The starting design is a nanobody that sits against a mostly helical face of methylated-DNA--[protein]-cysteine S-methyltransferase, using all three CDR loops and part of its framework.

Target: MAEQHPQFFSYVYRLVSQVPKGKVVTYGQVAALLGAPRAARAVGTALRYLPPPLSRSVPWQRVINSSGGISIRGDVFRVDEQRLVLENEGIEFSRSGKVDLKKYQWTGPKQKIKTPRWAEW

Starting design: QVQLVESGGGMVQPGGSLRLSCAASGFTFSDYFMSWVRRAPGKGPEWVSVIDVDSFLISYADSVEGRFTISRDNAKNTLYLQMNSLKPEDTALYYCARMNENFSGPTWYWGQGTQVTVSS

The two are predicted to dock like this:
């Protein structure tokens, strides 16, 4: 399975680092763009365990769920942090705490990211 | 078995430089994120720097940015940390760390560390 490949976390971080300021992606979109469309949970795991020094290079805050909602990483202190950072990037939240994906969802990188052939493992 | 052996530590005056090395064996080095972590006396671990499998993504803790440079040589299975403009607060045991190859937890393999002492 793609999510068991030693490099999968690296490619999650690499793809997410390309998400522009003012845009968002979903966990499932990241997985699909990496050629592992069933690996959305593993994308969440990769971001949950993002080493703190990488948080400068990997805008983990720009990854949200498919309903436009913020996924809490199990830490109460992170609930307000992700929303505040996204708002500072110019993203608007509705009264229900949702991002309008039609307005803010990134369409993907201009060039495909080269990935290992996950299924051949 | 996975082995990470740090070297290059020592005593240096403030403003000095040291280069740490980490020799890796027992795994395919080029497949893994690598990191330097340090532990100062009486303090918990602090992430110093992290480097991608092919050096595409590199990041540093605020306290060392601009002074330290992480690098790797995948042909030699070696991780490096060039430390310039050293300060007394950089005194710590420095560990080479590899990301765990399974995805079931947040664990990293650690070496035994190399001591860096910056005396004023």
């Amino acid at each position: 399975m793609a999510e068991q490949h030693p490099q999968f976390f690296s490619y999650v971080y690499r793809l997410v680092s390309q998400v522009p300021k003012g845009k968002v992606v979903t966990y499932g979109q990241v997985a699909a763009l990496l050629g592992a469309p069933r690996a959305a949970r593993a994308v969440g795991t990769a971001l949950r365990y993002l080493p703190p020094p990488l948080s400068r290079s990997v805008p983990w805050q720009r990854v949200i769920n498919s309903s436009g909602g913020i996924s809490i990483r199990g830490d109460v202190f992170r609930v307000d942090e992700q929303r505040l950072v996204l708002e500072n990037e110019g993203i608007e939240f509705s009264r229900s705490g949702k991002v309008d994906l039609k307005k803010y969802q990134w369409t993907g990188p201009k060039q495909k990211i080269k990935t290992p052939r996950w299924a051949e493992w | 078995q996975v082995q990470l052996v740090e070297s290059g530590g020592g005593m240096v005056q403030p403003g000095g430089s040291l280069r740490l090395s980490c020799a890796a064996s027992g795994f395919t080095f080029s497949d893994y994120f690598m990191s330097w972590v340090r532990r100062a006396p009486g303090k918990g671990p602090e992430w110093v720097s992290v480097i991608d499998v092919d050096s595409f993504l590199i990041s540093y803790a605020d306290s060392v940015e601009g002074r330290f440079t992480i690098s790797r040589d995948n042909a030699k299975n070696t991780l490096y940390l060039q430390m310039n403009s050293l300060k007394p607060e950089d005194t710590a045991l420095y560990y080479c760390a590899r990301m765990n190859e399974n995805f079931s937890g947040p664990t990293w393999y650690w070496g035994q560390g190399t001591q860096v002492t910056v005396s004023s």

With each chain numbered sequentially, the binder's CDR2 gathers around target R14 and reaches P53 and L54, while CDR1 and CDR3 meet the target's N-terminal region. Binder framework residues W47, D62 and E65 contact target P52, P53 and R56. All structures and binding outcomes here are computed, not measured. Each step makes one substitution in the parent, the best design so far.

## Step 1: D52N

Binder D52, in CDR2, hydrogen-bonds to target S10 and forms a salt bridge with R14. Is D52N harmful or helpful to the complex?

It is predicted to be very harmful. The variant cannot be placed reliably, so its contacts are unknown. Asparagine has a similar shape but no charge, which suggests that the charge matters.

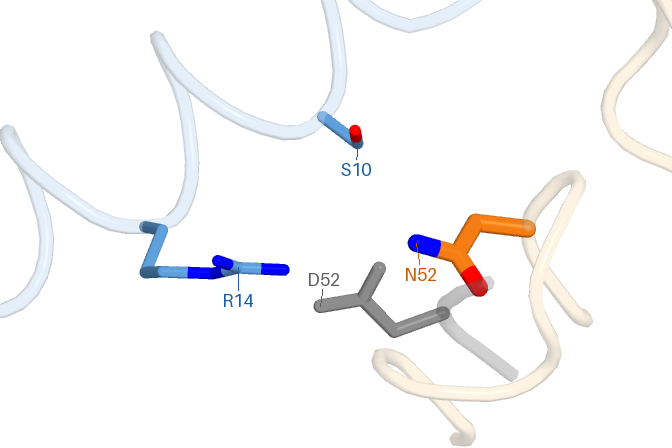
D52N beside target S10 and R14, with the old side chain gray, the new one orange and target residues blue. In every panel, a dashed line is a polar contact in that particular model; the discussion ignores those that don't recur across predictions.

## Step 2: G105M

Binder G105, in CDR3, only grazes target Y49. How does G105M stack up against the parent?

It falls behind in predicted binding, and no dependable pose emerges. The loop may need glycine's flexibility or small size.

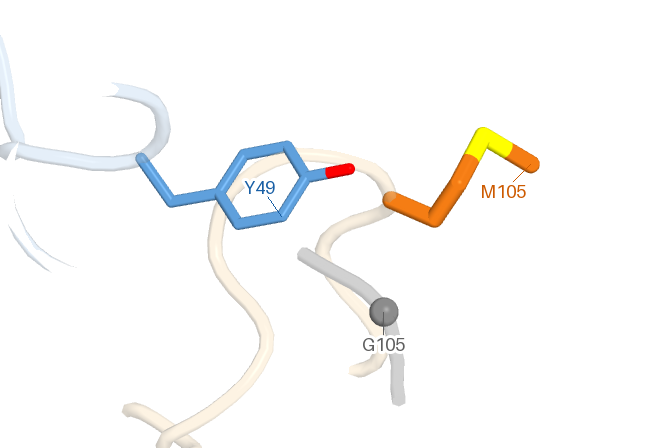
G105M near target Y49, with the variant laid onto the parent's pose.

## Step 3: V53F

Binder V53, in CDR2, lies just within reach of target Q7, S10 and R14. Does V53F outperform the parent?

Yes, it is predicted to bind better and becomes the parent. F53 rests against target S10 and Y11, probably covering surface that valine cannot reach. Contacts also shift elsewhere: binder L57 gains target S17, for example, while binder M99 loses target F9.

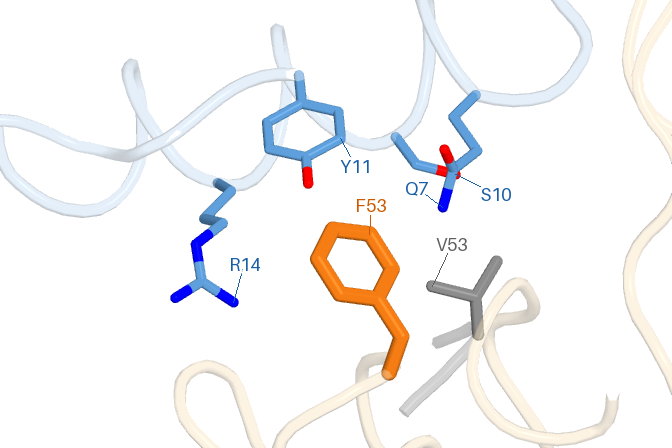
V53F among target Q7, S10, Y11 and R14.

## Step 4: S59Q

Binder S59, in CDR2, hydrogen-bonds to target S57 and the backbone of P53. Is it true that S59Q would leave binding unaffected?

No, binding is expected to drop. Glutamine keeps those bonds and packs against target P53 and L54, so the contacts do not explain the loss.

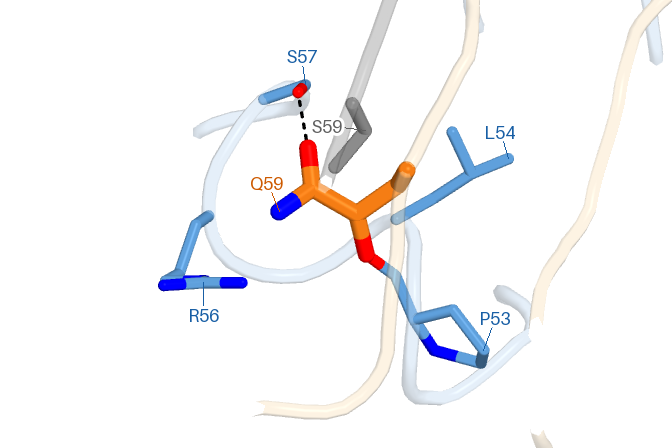
S59Q with target P53, L54, R56 and S57.

## Step 5: F33I

Binder F33, in CDR1, lies against target S10 and L54. Does binding get worse or better with F33I?

Far better, by prediction, and the substitution is carried forward. I33 keeps target S10 and trades L54 for Y13, while binder D31 gains target P6 and binder W47 gains target P52. Some contacts near target S17 are lost, but the smaller, branched side chain may let the surfaces settle together more comfortably.

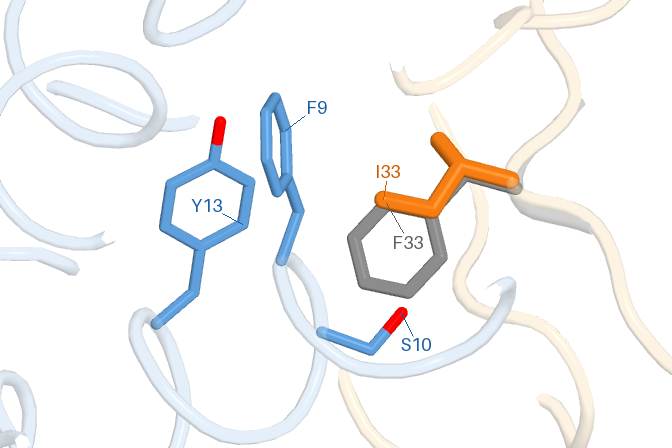
F33I near target F9, S10 and Y13, with the old binder laid onto the new pose.

## Step 6: D52K

Binder D52 still forms its salt bridge with target R14. Would D52K be a step backward?

Yes, predicted binding worsens sharply, and the model finds no convincing placement. Lysine puts a positive charge where an acid paired with arginine, so lost attraction and added repulsion are likely causes.

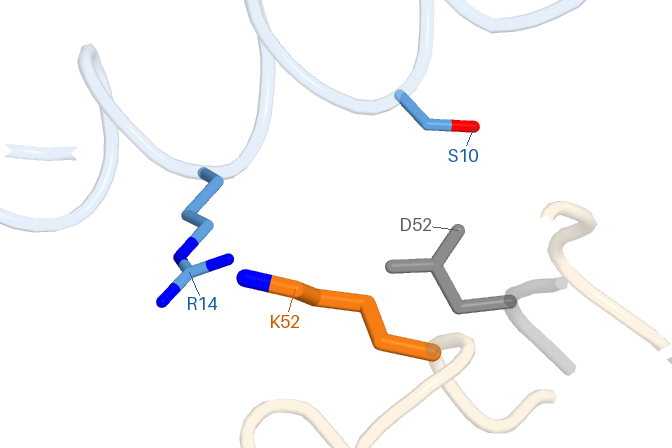
D52K beside target S10 and R14.

## Step 7: M99Y

Binder M99, in CDR3, now touches target F9 and P51. Does M99Y help or harm the complex?

It harms predicted binding. Tyrosine keeps target F9 and hydrogen-bonds to the backbone of Y49, but both it and binder V50 lose target P51. A rigid ring may fit here less well than flexible methionine.

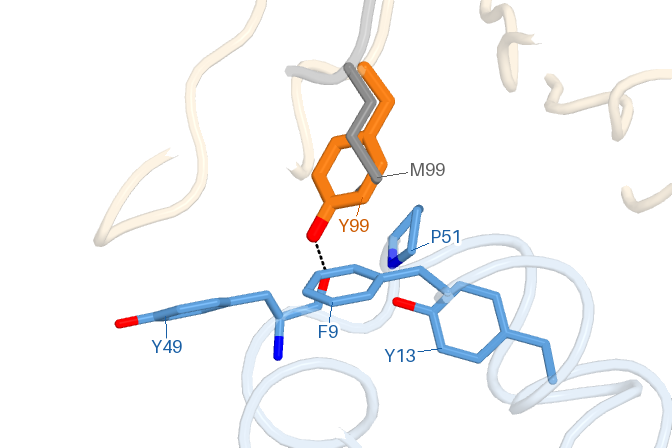
M99Y among target F9, Y13, Y49 and P51.

## Step 8: Y32I

Binder Y32, in CDR1, makes no lasting contact with the target. How does Y32I compare with the parent?

It is roughly level in computed binding, so the parent stays. Isoleucine also makes no steady contact, which probably explains the tolerance, although binder E101 loses its hydrogen bond to target F9.

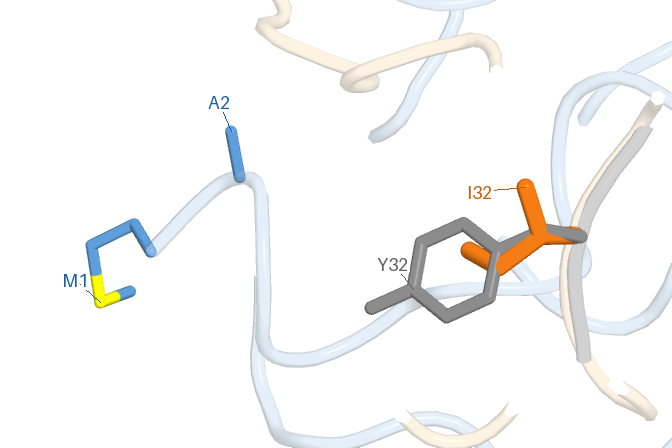
Y32I with target M1 and A2.

## Step 9: V50E

Binder V50, in CDR2, nestles against target P51, P53 and L54. Does V50E outperform the parent?

No, it is predicted to underperform badly. Glutamate keeps the prolines but loses L54. Burying a charge against this nonpolar patch probably costs favorable interactions with water and returns little.

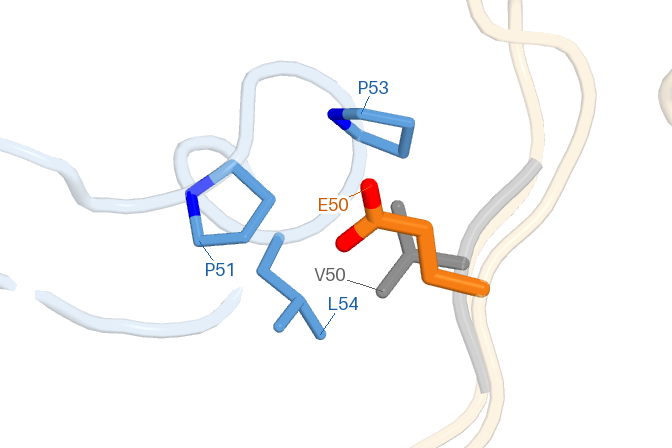
V50E beside target P51, P53 and L54.

## Step 10: D31W

Binder D31, in CDR1, touches target P6 and hydrogen-bonds to Q7. Would D31W leave binding unchanged?

No, modelled binding drops. Tryptophan spreads over target P6, Q7 and W121, but the hydrogen bond disappears and binder M99 loses target P51. The extra packing apparently does not repay those losses.

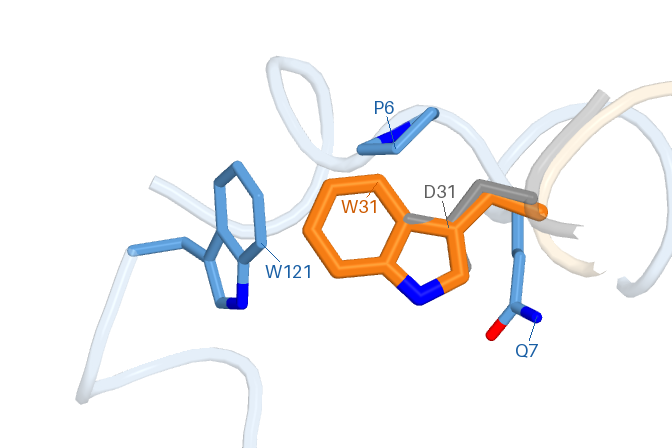
D31W with target P6, Q7 and W121.

## Step 11: E101I

Binder E101, in CDR3, hydrogen-bonds to the backbone of target F8 and F9 and leans on F9. Is binding worse or better with E101I?

Neither, according to the prediction, and E101 is kept. Isoleucine packs against target P6 and F9, so nonpolar contact may offset the lost hydrogen bonds.

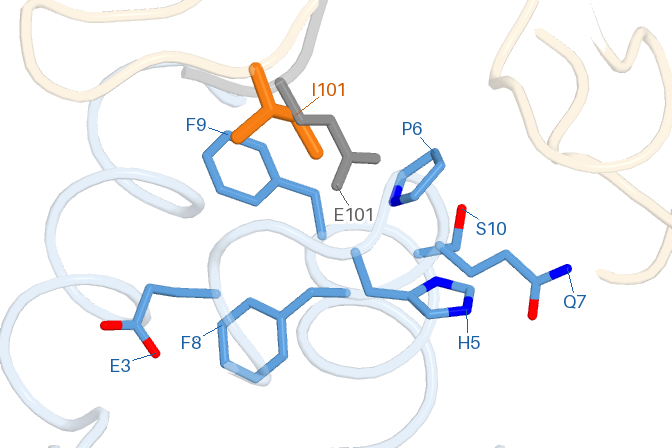
E101I alongside target E3 and the stretch from H5 to S10.

## Step 12: M99T

Binder M99 spans target F9 and P51. Would M99T set the binder back?

Yes, predicted binding worsens. Threonine holds no steady contact, and binder W108 loses target P51 as well. It is probably too short. Together with M99Y, this suggests that the position needs both reach and flexibility.

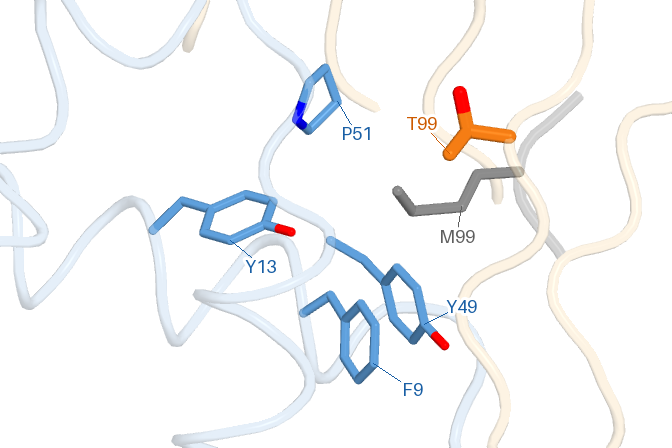
M99T among target F9, Y13, Y49 and P51.

## Step 13: D52Y

Binder D52 pairs its charge with target R14. Is D52Y harmful or helpful?

It is strongly harmful in the model. Tyrosine contacts target Y13, R14 and L54 but forms no salt bridge, and binder D31 loses target P6 and Q7. Asparagine, lysine and tyrosine all remove the negative charge, the likeliest common cause of their poor results.

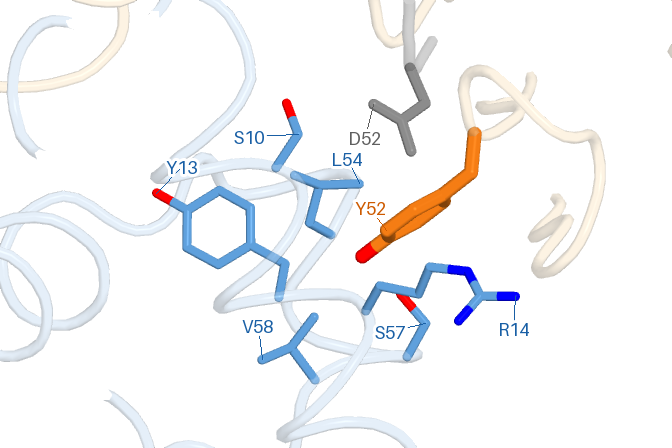
D52Y with target S10, Y13, R14, L54, S57 and V58.

## Step 14: V50F

Binder V50 sits on target P51, P53 and L54. How does V50F stack up against the parent?

It trails in predicted binding. Phenylalanine keeps P51 and L54 but loses P53, and binder W108 parts from target P51. Nonpolar character seems to suit this patch better than glutamate's charge, but the ring is probably too bulky.

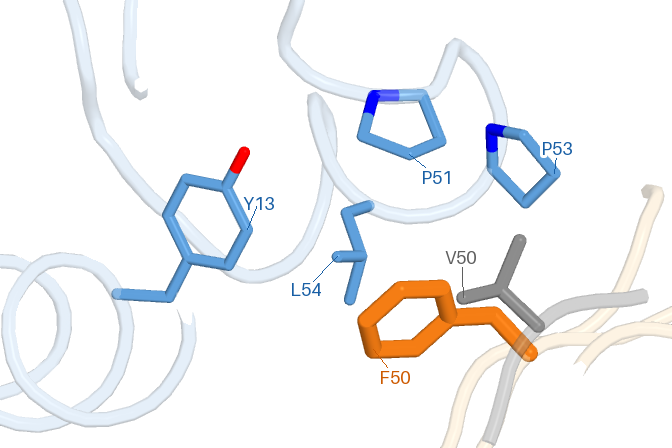
V50F among target Y13, P51, P53 and L54.

## Step 15: P106L

Binder P106, in CDR3, rests on target F9 and Y49. Does P106L outperform the parent?

No, it is expected to bind less well. Leucine has no lasting target contact, and binder E101 loses its bond to the backbone of target F9. The longer side chain may fail to fit, shifting the loop.

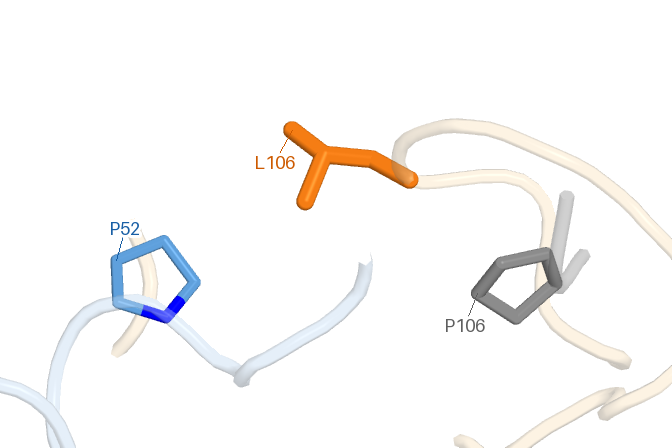
P106L with target P52, the old binder laid onto the new pose.

## Step 16: P106A

The parent still has P106 against target F9 and Y49. Is it true that P106A would leave binding unaffected?

No, predicted binding rises, and this variant becomes the parent. Alanine keeps only Y49, but binder F103 gains target M1, and the backbone of binder S30 hydrogen-bonds to target Q7. Leucine also removes proline's ring, so freeing the backbone is not enough, and small size probably matters.

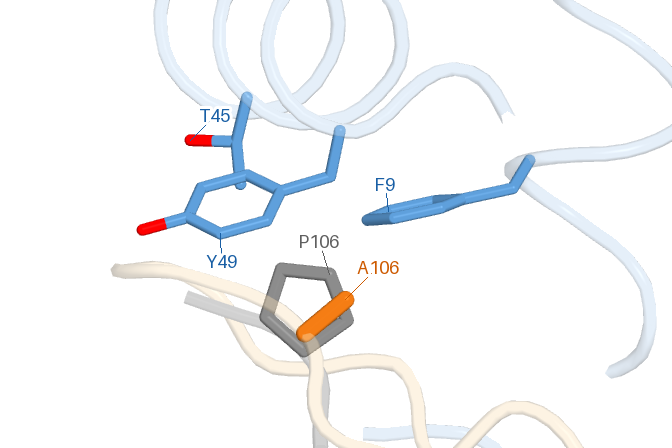
P106A near target F9, T45 and Y49.

## Step 17: D31K

Binder D31 now packs against target Q7 and hydrogen-bonds to it. Does binding get worse or better with D31K?

Worse, by prediction. Lysine touches target P6 and Q7, but the hydrogen bonds from binder positions 30 and 31 to Q7 vanish. As with tryptophan, packing seems a poor replacement for aspartate's polar contact.

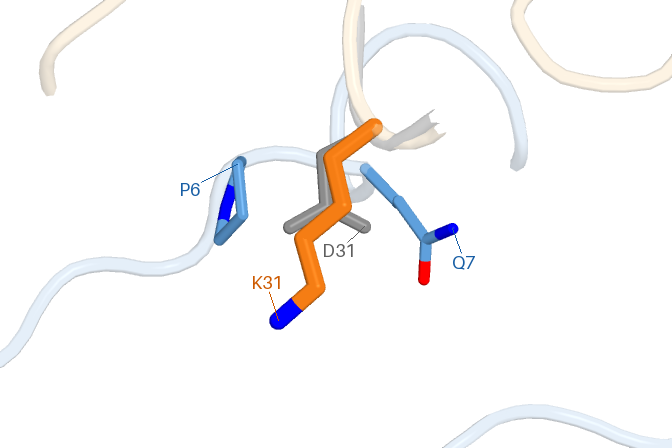
D31K beside target P6 and Q7.

## What the target wants

The best design carries V53F, F33I and P106A. It is predicted to bind far better than the start, with a confidently modelled interface.

Final design: QVQLVESGGGMVQPGGSLRLSCAASGFTFSDYIMSWVRRAPGKGPEWVSVIDFDSFLISYADSVEGRFTISRDNAKNTLYLQMNSLKPEDTALYYCARMNENFSGATWYWGQGTQVTVSS

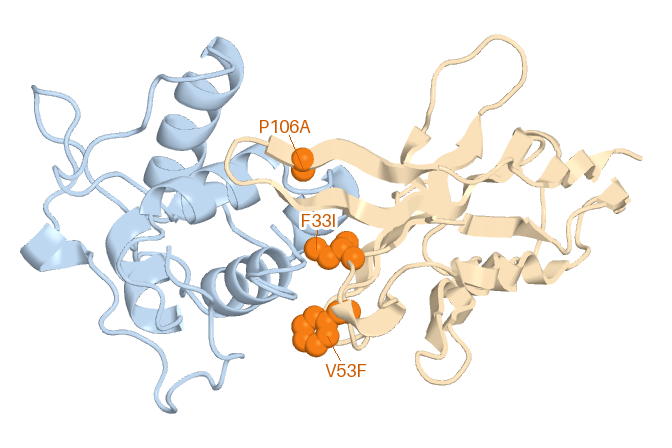
The final complex, with the target pale blue, the binder pale orange and the side chains that differ from the start as orange spheres.

The predictions favor a binder that surrounds target R14 with acids, D52 and D54, and with nonpolar side chains, F53, F56 and L57. They favor compact, branched hydrophobic residues at binder position 33, against target S10 and Y13, and at binder position 50, against target P51, P53 and L54. In CDR3, they prefer flexible methionine at 99 and small residues at 105 and 106, near target Y49.

Short polar side chains are preferred at binder positions 31 and 59, which hydrogen-bond to target Q7 and the P53 backbone, respectively. Binder W47 on the target's prolines and the salt bridges from binder D62 and E65 to target R56 also form part of the interface, though no step tests them. Binder positions 32 and 101 tolerate isoleucine without gain.

The predictions argue most strongly against removing the binder's acid at 52 or introducing one at 50. They also discourage extra bulk at 31, 50, 59, 99, 105 and 106, even where it adds contacts, and shortening 99 to threonine.